The target is the SAM domain of human sterile alpha motif domain-containing protein 5, a small helical fold. The site lies mainly on its N-terminal and C-terminal helices and the adjoining loops, where hydrophobic side chains sit beside several arginines.

Target sequence: MCTNIVYEWLKALQLPQYAESFVDNGYDDLEVCKQIGDPDLDAIGVLAPAHRRRILEAVRRLREQ

The binder is an antibody Fv, with this starting sequence: VH: QVQLVQSGAEVKKPGASVKVSCKASGYTFTEYFMEWVRQAPRQGLEWMGEIDPDGGDARLNQKFKDRVTMTRDTSTSTVYMELSSLRSEDTAVYYCARLDFKLGLDYWGQGTLVTVSS VL: DIVMTQTPLSLSVTPGQPASISCRSSQSLSLLFLPERLYWYLHKPGQPPQLLIYEVSNRASGVPDRFSGSGSGTDFTLKISRVEAEDVGVYYCMQSLELPLTFGGGTKVEIK

Binder residues are marked heavy or light and numbered sequentially along each chain; residues without a chain label belong to the target. Each trial modifies the best design so far, called the parent. All structures and outcomes are computed rather than measured, so real binding may differ.

## Trial 1: light 30, 31 and 33

Light Ser30 to Leu, light Leu31 to Val and light Phe33 to Lys, all in CDR-L1, are evaluated together and predicted to hurt binding. In the parent, light Phe33 rests against Ile5, Trp9 and Leu30 of the target, while the other two positions contribute little contact. The variant binds in a different modelled pose, with the lysine forming a salt bridge to Asp40 and hydrogen bonds to the backbone of Gln35 and Asp38. A charged side chain probably suits the original hydrophobic patch poorly. The parent is retained.

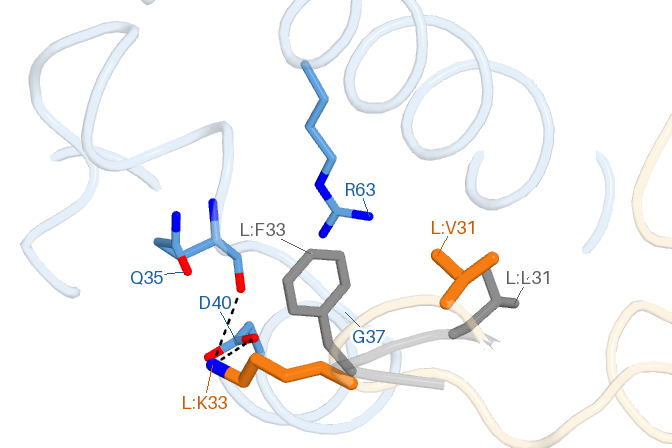
Light Phe33 to Lys and light Leu31 to Val near target Gln35, Gly37, Asp40 and Arg63, with the old binder laid onto the new pose, old side chains gray, new ones orange and target residues blue. Throughout, dashed lines are the polar contacts of just the one model drawn; the description keeps to bonds found in a majority of the models.

## Trial 2: heavy 100

Heavy Asp100 to Trp, in CDR-H3, is expected to weaken the complex greatly. The aspartate forms a salt bridge with target Arg53, and after its replacement the antibody cannot be placed reliably. Tryptophan both removes the negative charge and adds considerable bulk, either of which could explain the loss. The aspartate stays.

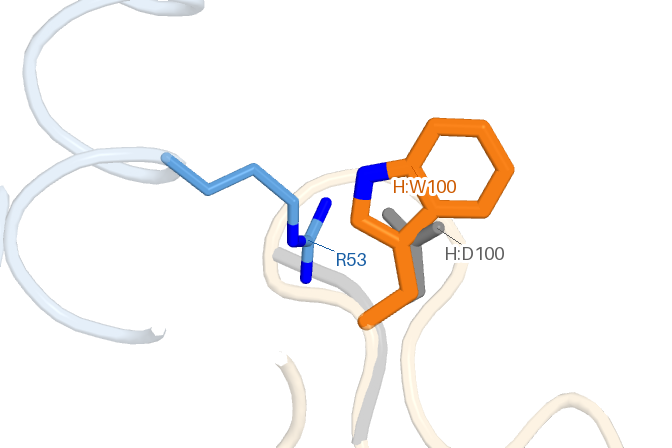
Heavy Asp100 to Trp beside target Arg53.

## Trial 3: light 55

Under light Glu55 to Trp, in CDR-L2, predicted affinity moves sharply downward. The parent's glutamate pairs with target Arg61, whereas the variant has no dependable pose. As in the preceding trial, a large neutral ring appears to be a poor substitute for a carboxylate facing an arginine, and the replacement is dropped.

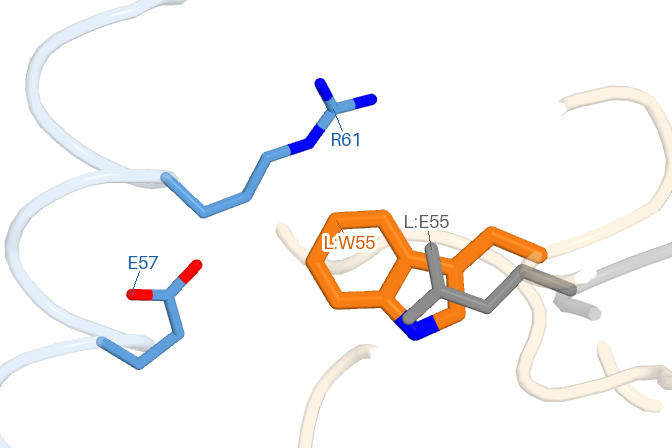
Light Glu55 to Trp with target Glu57 and Arg61.

## Trial 4: light 33

For light Phe33 to Lys alone, predicted affinity falls far below that of the parent. The ring that covered Ile5, Trp9 and Leu30 is gone, and no binding mode is assigned with confidence. This supports the inference that the patch needs a nonpolar partner, so phenylalanine remains. Why the same lysine costs less alongside the other replacements of trial 1 is unclear.

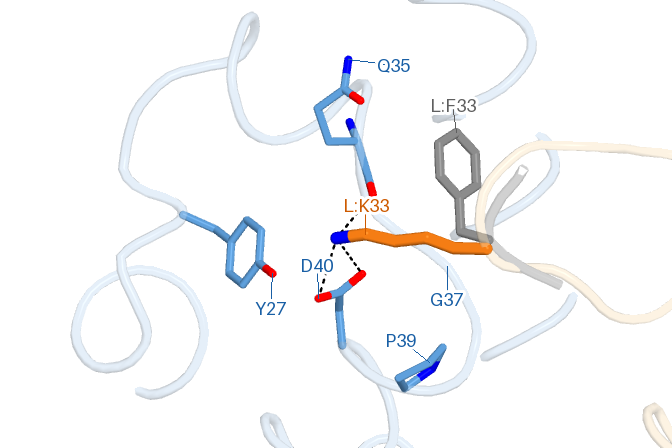
Light Phe33 to Lys near target Tyr27, Gln35, Gly37, Pro39 and Asp40, with the old binder superposed on the new pose.

## Trial 5: light 98

Light Glu98 to Asn, in CDR-L3, hurts computed binding. Both side chains only graze target Gln14. Elsewhere, light Phe33 gains packing against Leu62 and Gln65, and heavy Arg59 no longer lies near the like charge of Arg54. These changes look favorable and do not explain the result, although removing an acid may reduce long-range attraction to this arginine-rich site. The glutamate is kept.

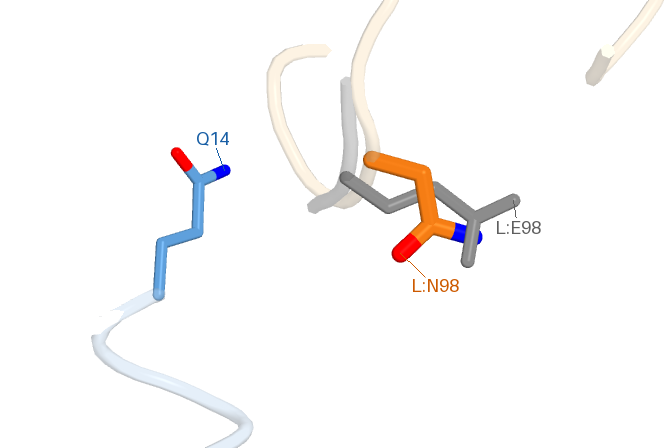
Light Glu98 to Asn beside target Gln14.

## Trial 6: light 96

Light Ser96 to Ala, also in CDR-L3, is expected to strengthen the complex. This position hydrogen-bonds to target Gln14 through its backbone, so the bond survives removal of the hydroxyl. The contacts offer no explanation for the gain; alanine may simply sit better within the loop. The variant becomes the parent.

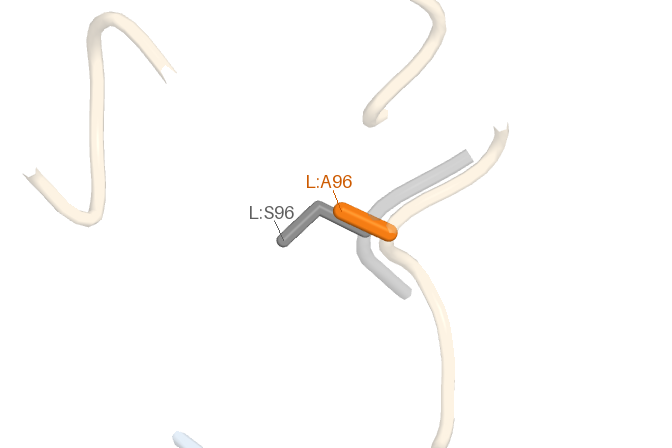
Light Ser96 to Ala, with no target residue near enough to be drawn.

## Trial 7: heavy 59, light 34 and 96

Under heavy Arg59 to Tyr, light Leu34 to Gly and light Ala96 to Lys, modelled affinity moves steeply downward. In the parent, heavy Arg59 of CDR-H2 hydrogen-bonds to the Gln14 backbone, light Leu34 lies against Ala12 and Leu13, and the light Ala96 backbone engages Gln14. The variant has no reliable pose. Glycine removes a hydrophobic side chain, tyrosine alters the hydrogen-bonding geometry and lysine adds bulk and charge, but their effects cannot be separated. None is carried forward.

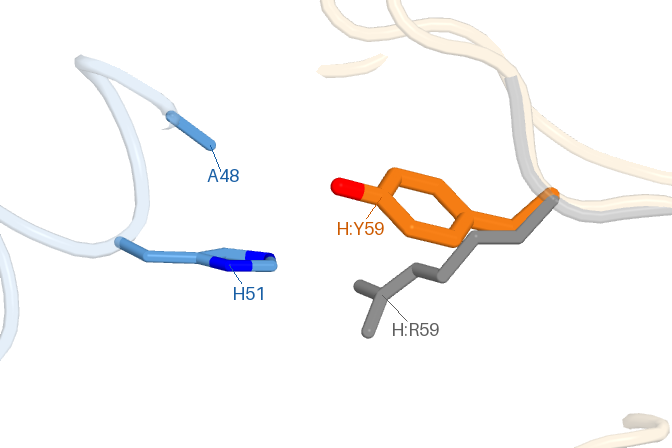
Heavy Arg59 to Tyr near target Ala48 and His51, with the old binder laid onto the new pose.

## Trial 8: heavy 31 and 101, light 34

For the variant combining heavy Glu31 to Ala, heavy Phe101 to Ala and light Leu34 to Gln, predicted affinity falls markedly. Heavy Glu31 only skims the target, but heavy Phe101 packs against Leu13 and Arg54, and light Leu34 against Ala12 and Leu13. The variant's placement is uncertain. Loss of nonpolar cover around Leu13 from both chains is a plausible cause, though no replacement is isolated. The parent stands.

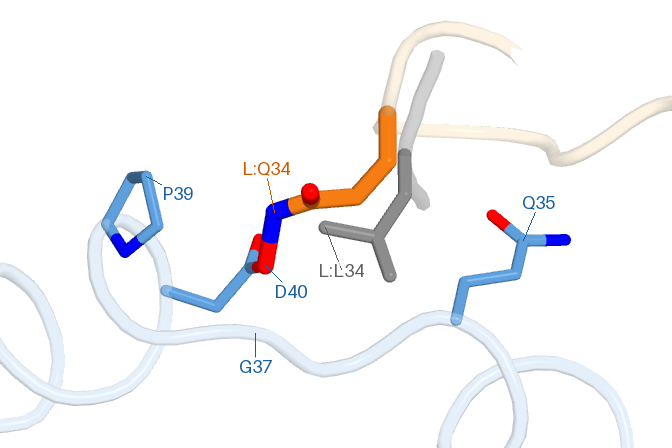
Light Leu34 to Gln near target Gln35, Gly37, Pro39 and Asp40, with the old binder superposed on the new pose.

## Trial 9: light 31, 32 and 96

Light Leu31 to Ala, light Leu32 to Pro and light Ala96 to Ser are evaluated together and predicted to help binding. Light 31 still grazes Ala12, the proline brushes Trp9 where leucine had no lasting contact, and light 96 keeps its backbone bond to Gln14. The larger changes lie elsewhere. Heavy Phe33 gains packing with Arg54, heavy Phe101 with Glu57, and light Phe33 exchanges Glu8 and Trp9 for Leu62, while heavy Lys102 stops packing against Arg61.

Proline restricts the backbone and may, with the smaller alanine, settle CDR-L1 into a better-fitting shape. Since serine was the less favored residue in trial 6, the CDR-L1 pair is the likelier source of the gain, though neither member is tested alone. All three replacements pass into the new parent.

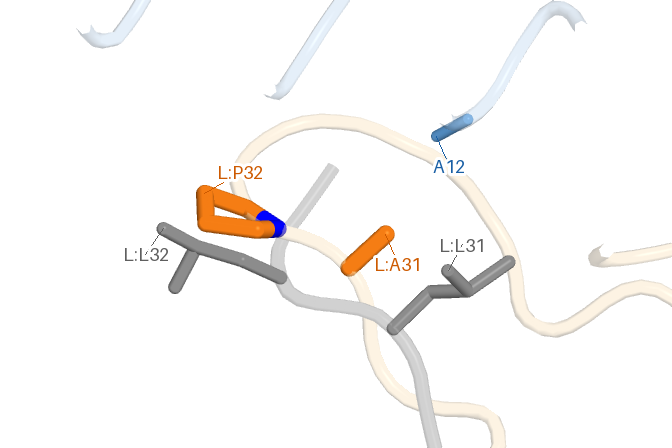
Light Leu32 to Pro and light Leu31 to Ala with target Ala12.

## Trial 10: heavy 99

Heavy Leu99 to Glu, in CDR-H3, is expected to leave the strength of the complex about unchanged. The glutamate turns a marginal contact with target Arg54 into a salt bridge, and the light Phe33 backbone gains a hydrogen bond to Gln65. However, heavy Phe101 loses its packing with Glu57, and light Arg37 comes near the like charge of Arg54. These changes, together with the cost of desolvating a carboxylate, may cancel the benefit. Leucine is retained.

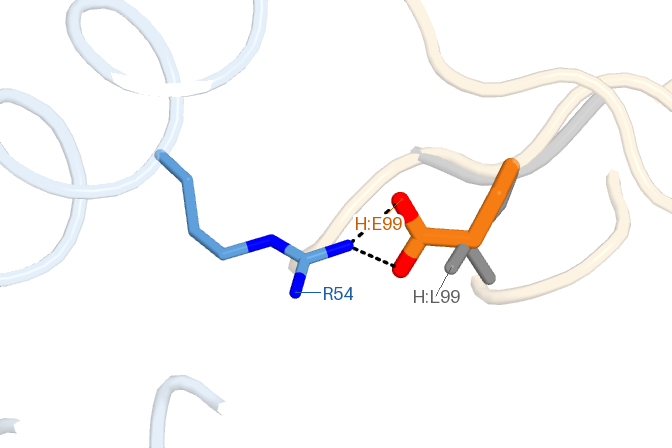
Heavy Leu99 to Glu beside target Arg54.

## Trial 11: light 30, 33 and 36

Under light Ser30 to Leu, light Phe33 to Tyr and light Glu36 to Asp, predicted affinity hardly moves. Light 30 and 36 make no persistent target contact before or after. Tyrosine preserves the packing against target Leu30, Leu62 and Gln65, adding Ile5 and a backbone hydrogen bond to Gln65, while contacts elsewhere are both gained and lost. The patch thus appears to accept either aromatic ring, in contrast to lysine. The parent is unchanged.

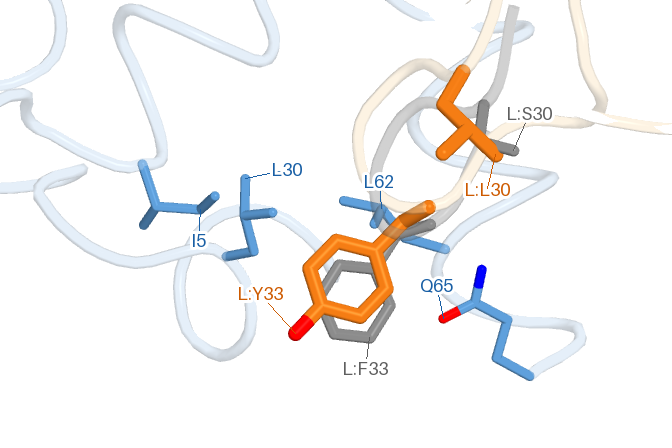
Light Phe33 to Tyr and light Ser30 to Leu with target Ile5, Leu30, Leu62 and Gln65.

## Trial 12: heavy 55

For heavy Gly55 to Glu, in CDR-H2, predicted affinity rises slightly. Glycine makes no stable contact, whereas glutamate reaches target Ala48 and rests against it. No salt bridge appears, so the small benefit may come from added surface contact at the edge of the site. This variant becomes the parent.

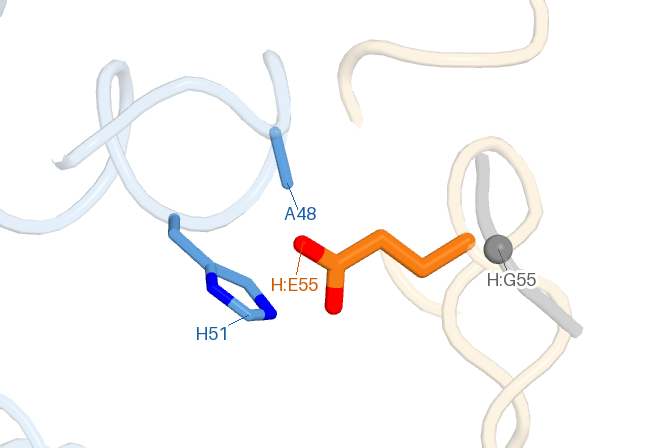
Heavy Gly55 to Glu with target Ala48 and His51.

## Trial 13: heavy 33

Heavy Phe33 to Leu, in CDR-H1, hurts modelled binding. The ring spans target Ala50, His51 and Arg54, of which leucine reaches only Ala50. The backbone hydrogen bond between heavy Thr30 and Ala50 also disappears, as does the packing of heavy Glu55 against Ala48 and heavy Arg59 against Gln14. Hydrophobicity alone seems insufficient here, and the broad aromatic face may help seat the neighboring residues. Phenylalanine is kept.

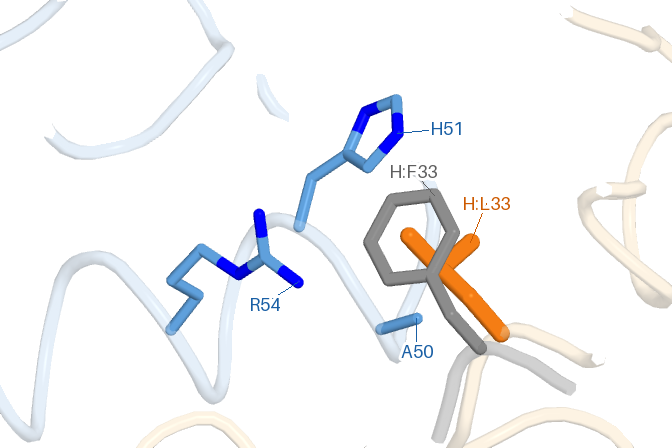
Heavy Phe33 to Leu with target Ala50, His51 and Arg54.

## Trial 14: heavy 52 and 59, light 37

Heavy Asp52 to Tyr, heavy Arg59 to His and light Arg37 to Ile are together expected to weaken the complex severely. Each original side chain makes a hydrogen bond: heavy Asp52 to His51, heavy Arg59 to the Gln14 backbone and light Arg37 to the Ala12 backbone. No trustworthy pose emerges for the variant. Tyrosine is much larger than aspartate, histidine lacks arginine's reach and isoleucine has no side-chain donor, so any of them could contribute. All are discarded.

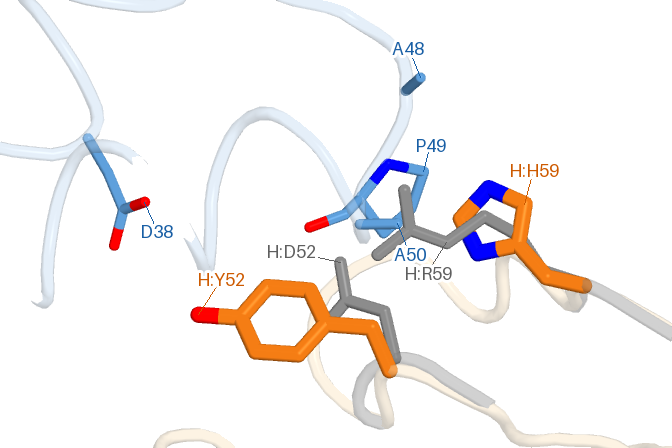
Heavy Arg59 to His and heavy Asp52 to Tyr near target Asp38, Ala48, Pro49 and Ala50, with the old binder laid onto the new pose.

## Trial 15: heavy 33, 55 and 99

Under heavy Phe33 to Leu, heavy Glu55 to Lys and heavy Leu99 to Glu, computed affinity moves downward. Leucine again holds only Ala50, and heavy Thr30 again loses its backbone bond. The lysine merely brushes Leu47 and Ala48, while heavy Glu99 forms its salt bridge with Arg54. The resemblance to trial 13 suggests that this ion pair cannot make up for the missing ring, although the lysine's share is unresolved. The parent is retained.

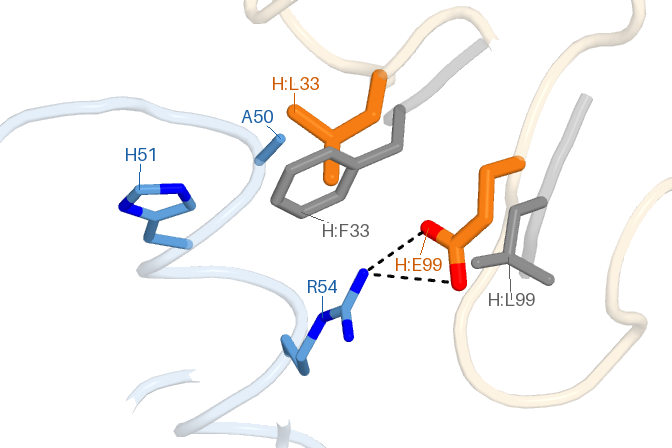
Heavy Phe33 to Leu and heavy Leu99 to Glu with target Ala50, His51 and Arg54.

## Trial 16: heavy 102

For heavy Lys102 to Gln, in CDR-H3, predicted affinity stays about level. The lysine lies near target Arg61, and neutral glutamine removes that pairing of like charges while making only glancing contact. The repulsion is presumably mild, perhaps because a flexible lysine can turn toward solvent. The replacement is not adopted.

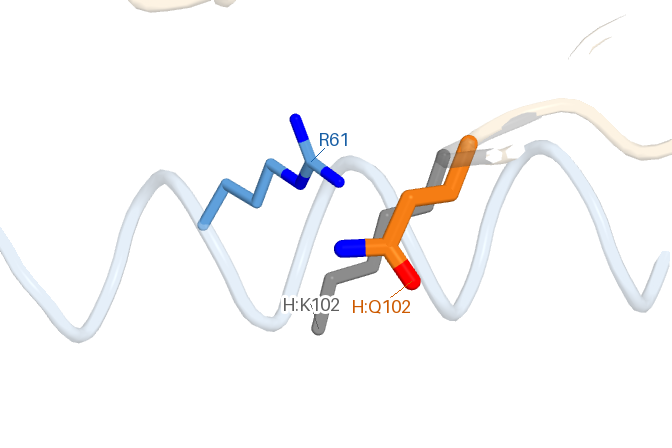
Heavy Lys102 to Gln beside target Arg61.

## Trial 17: light 99

Light Leu99 to Pro, in CDR-L3, is predicted to hurt binding greatly. Proline still lies against target Gln14, but heavy Arg59 loses its packing there and shifts its hydrogen bond from the Gln14 backbone to the side chain. Proline may distort the loop where both chains meet Gln14, although these modest contact changes do not fully explain so large a loss. Leucine stays.

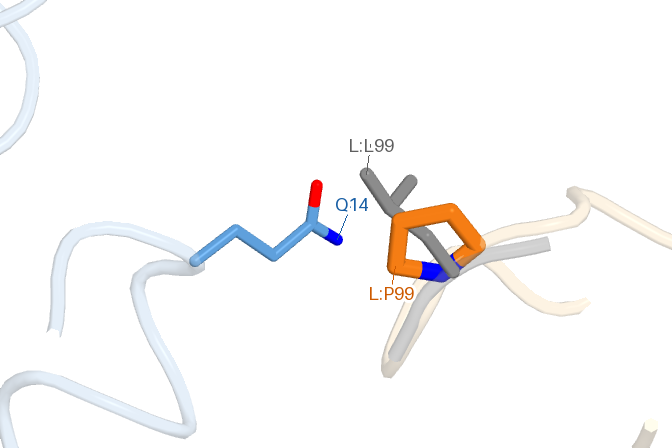
Light Leu99 to Pro beside target Gln14.

## The final design and the preferences of the site

The best design of the series is the variant from trial 12: VH: QVQLVQSGAEVKKPGASVKVSCKASGYTFTEYFMEWVRQAPRQGLEWMGEIDPDEGDARLNQKFKDRVTMTRDTSTSTVYMELSSLRSEDTAVYYCARLDFKLGLDYWGQGTLVTVSS VL: DIVMTQTPLSLSVTPGQPASISCRSSQSLSAPFLPERLYWYLHKPGQPPQLLIYEVSNRASGVPDRFSGSGSGTDFTLKISRVEAEDVGVYYCMQSLELPLTFGGGTKVEIK

It differs from the start by light Leu31 to Ala, light Leu32 to Pro and heavy Gly55 to Glu, with light 96 back at serine. Its interface is modelled with confidence, and its predicted binding is far better than that of the starting design.

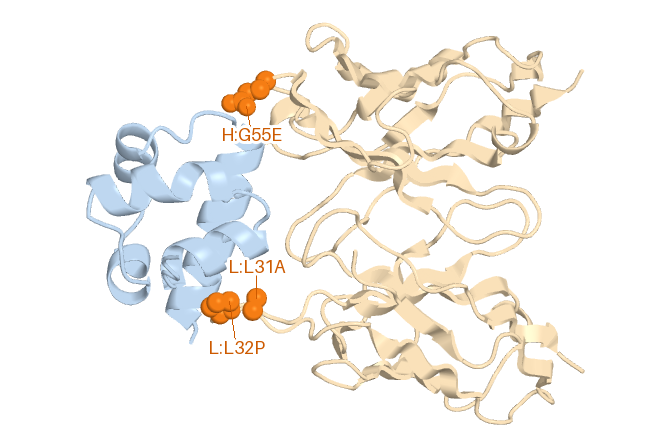
The whole final complex, with the target pale blue, the binder pale orange and the side chains that differ from the start as orange spheres.

The predictions favor aromatic rings on both sides of the interface: phenylalanine at heavy 33, over Ala50, His51 and Arg54, and phenylalanine or tyrosine at light 33, against target Leu30 and Leu62. They also favor acids at heavy 100 and light 55, opposite Arg53 and Arg61, and glutamate at light 98 with leucine at light 99, beside Gln14. Evidence from combined replacements supports nonpolar side chains at heavy 101 and light 34 around Leu13, the hydrogen bonds of heavy Asp52, heavy Arg59 and light Arg37, and alanine followed by proline at light 31 and 32. Glutamate at heavy 55 adds a small predicted benefit.

Adding a salt bridge at heavy 99 or removing the charge at heavy 102 brings no clear computed gain. The replacements to avoid, according to the predictions, are lysine at light 33, leucine at heavy 33, proline at light 99, asparagine at light 98 and tryptophan in place of the acids that pair with Arg53 and Arg61.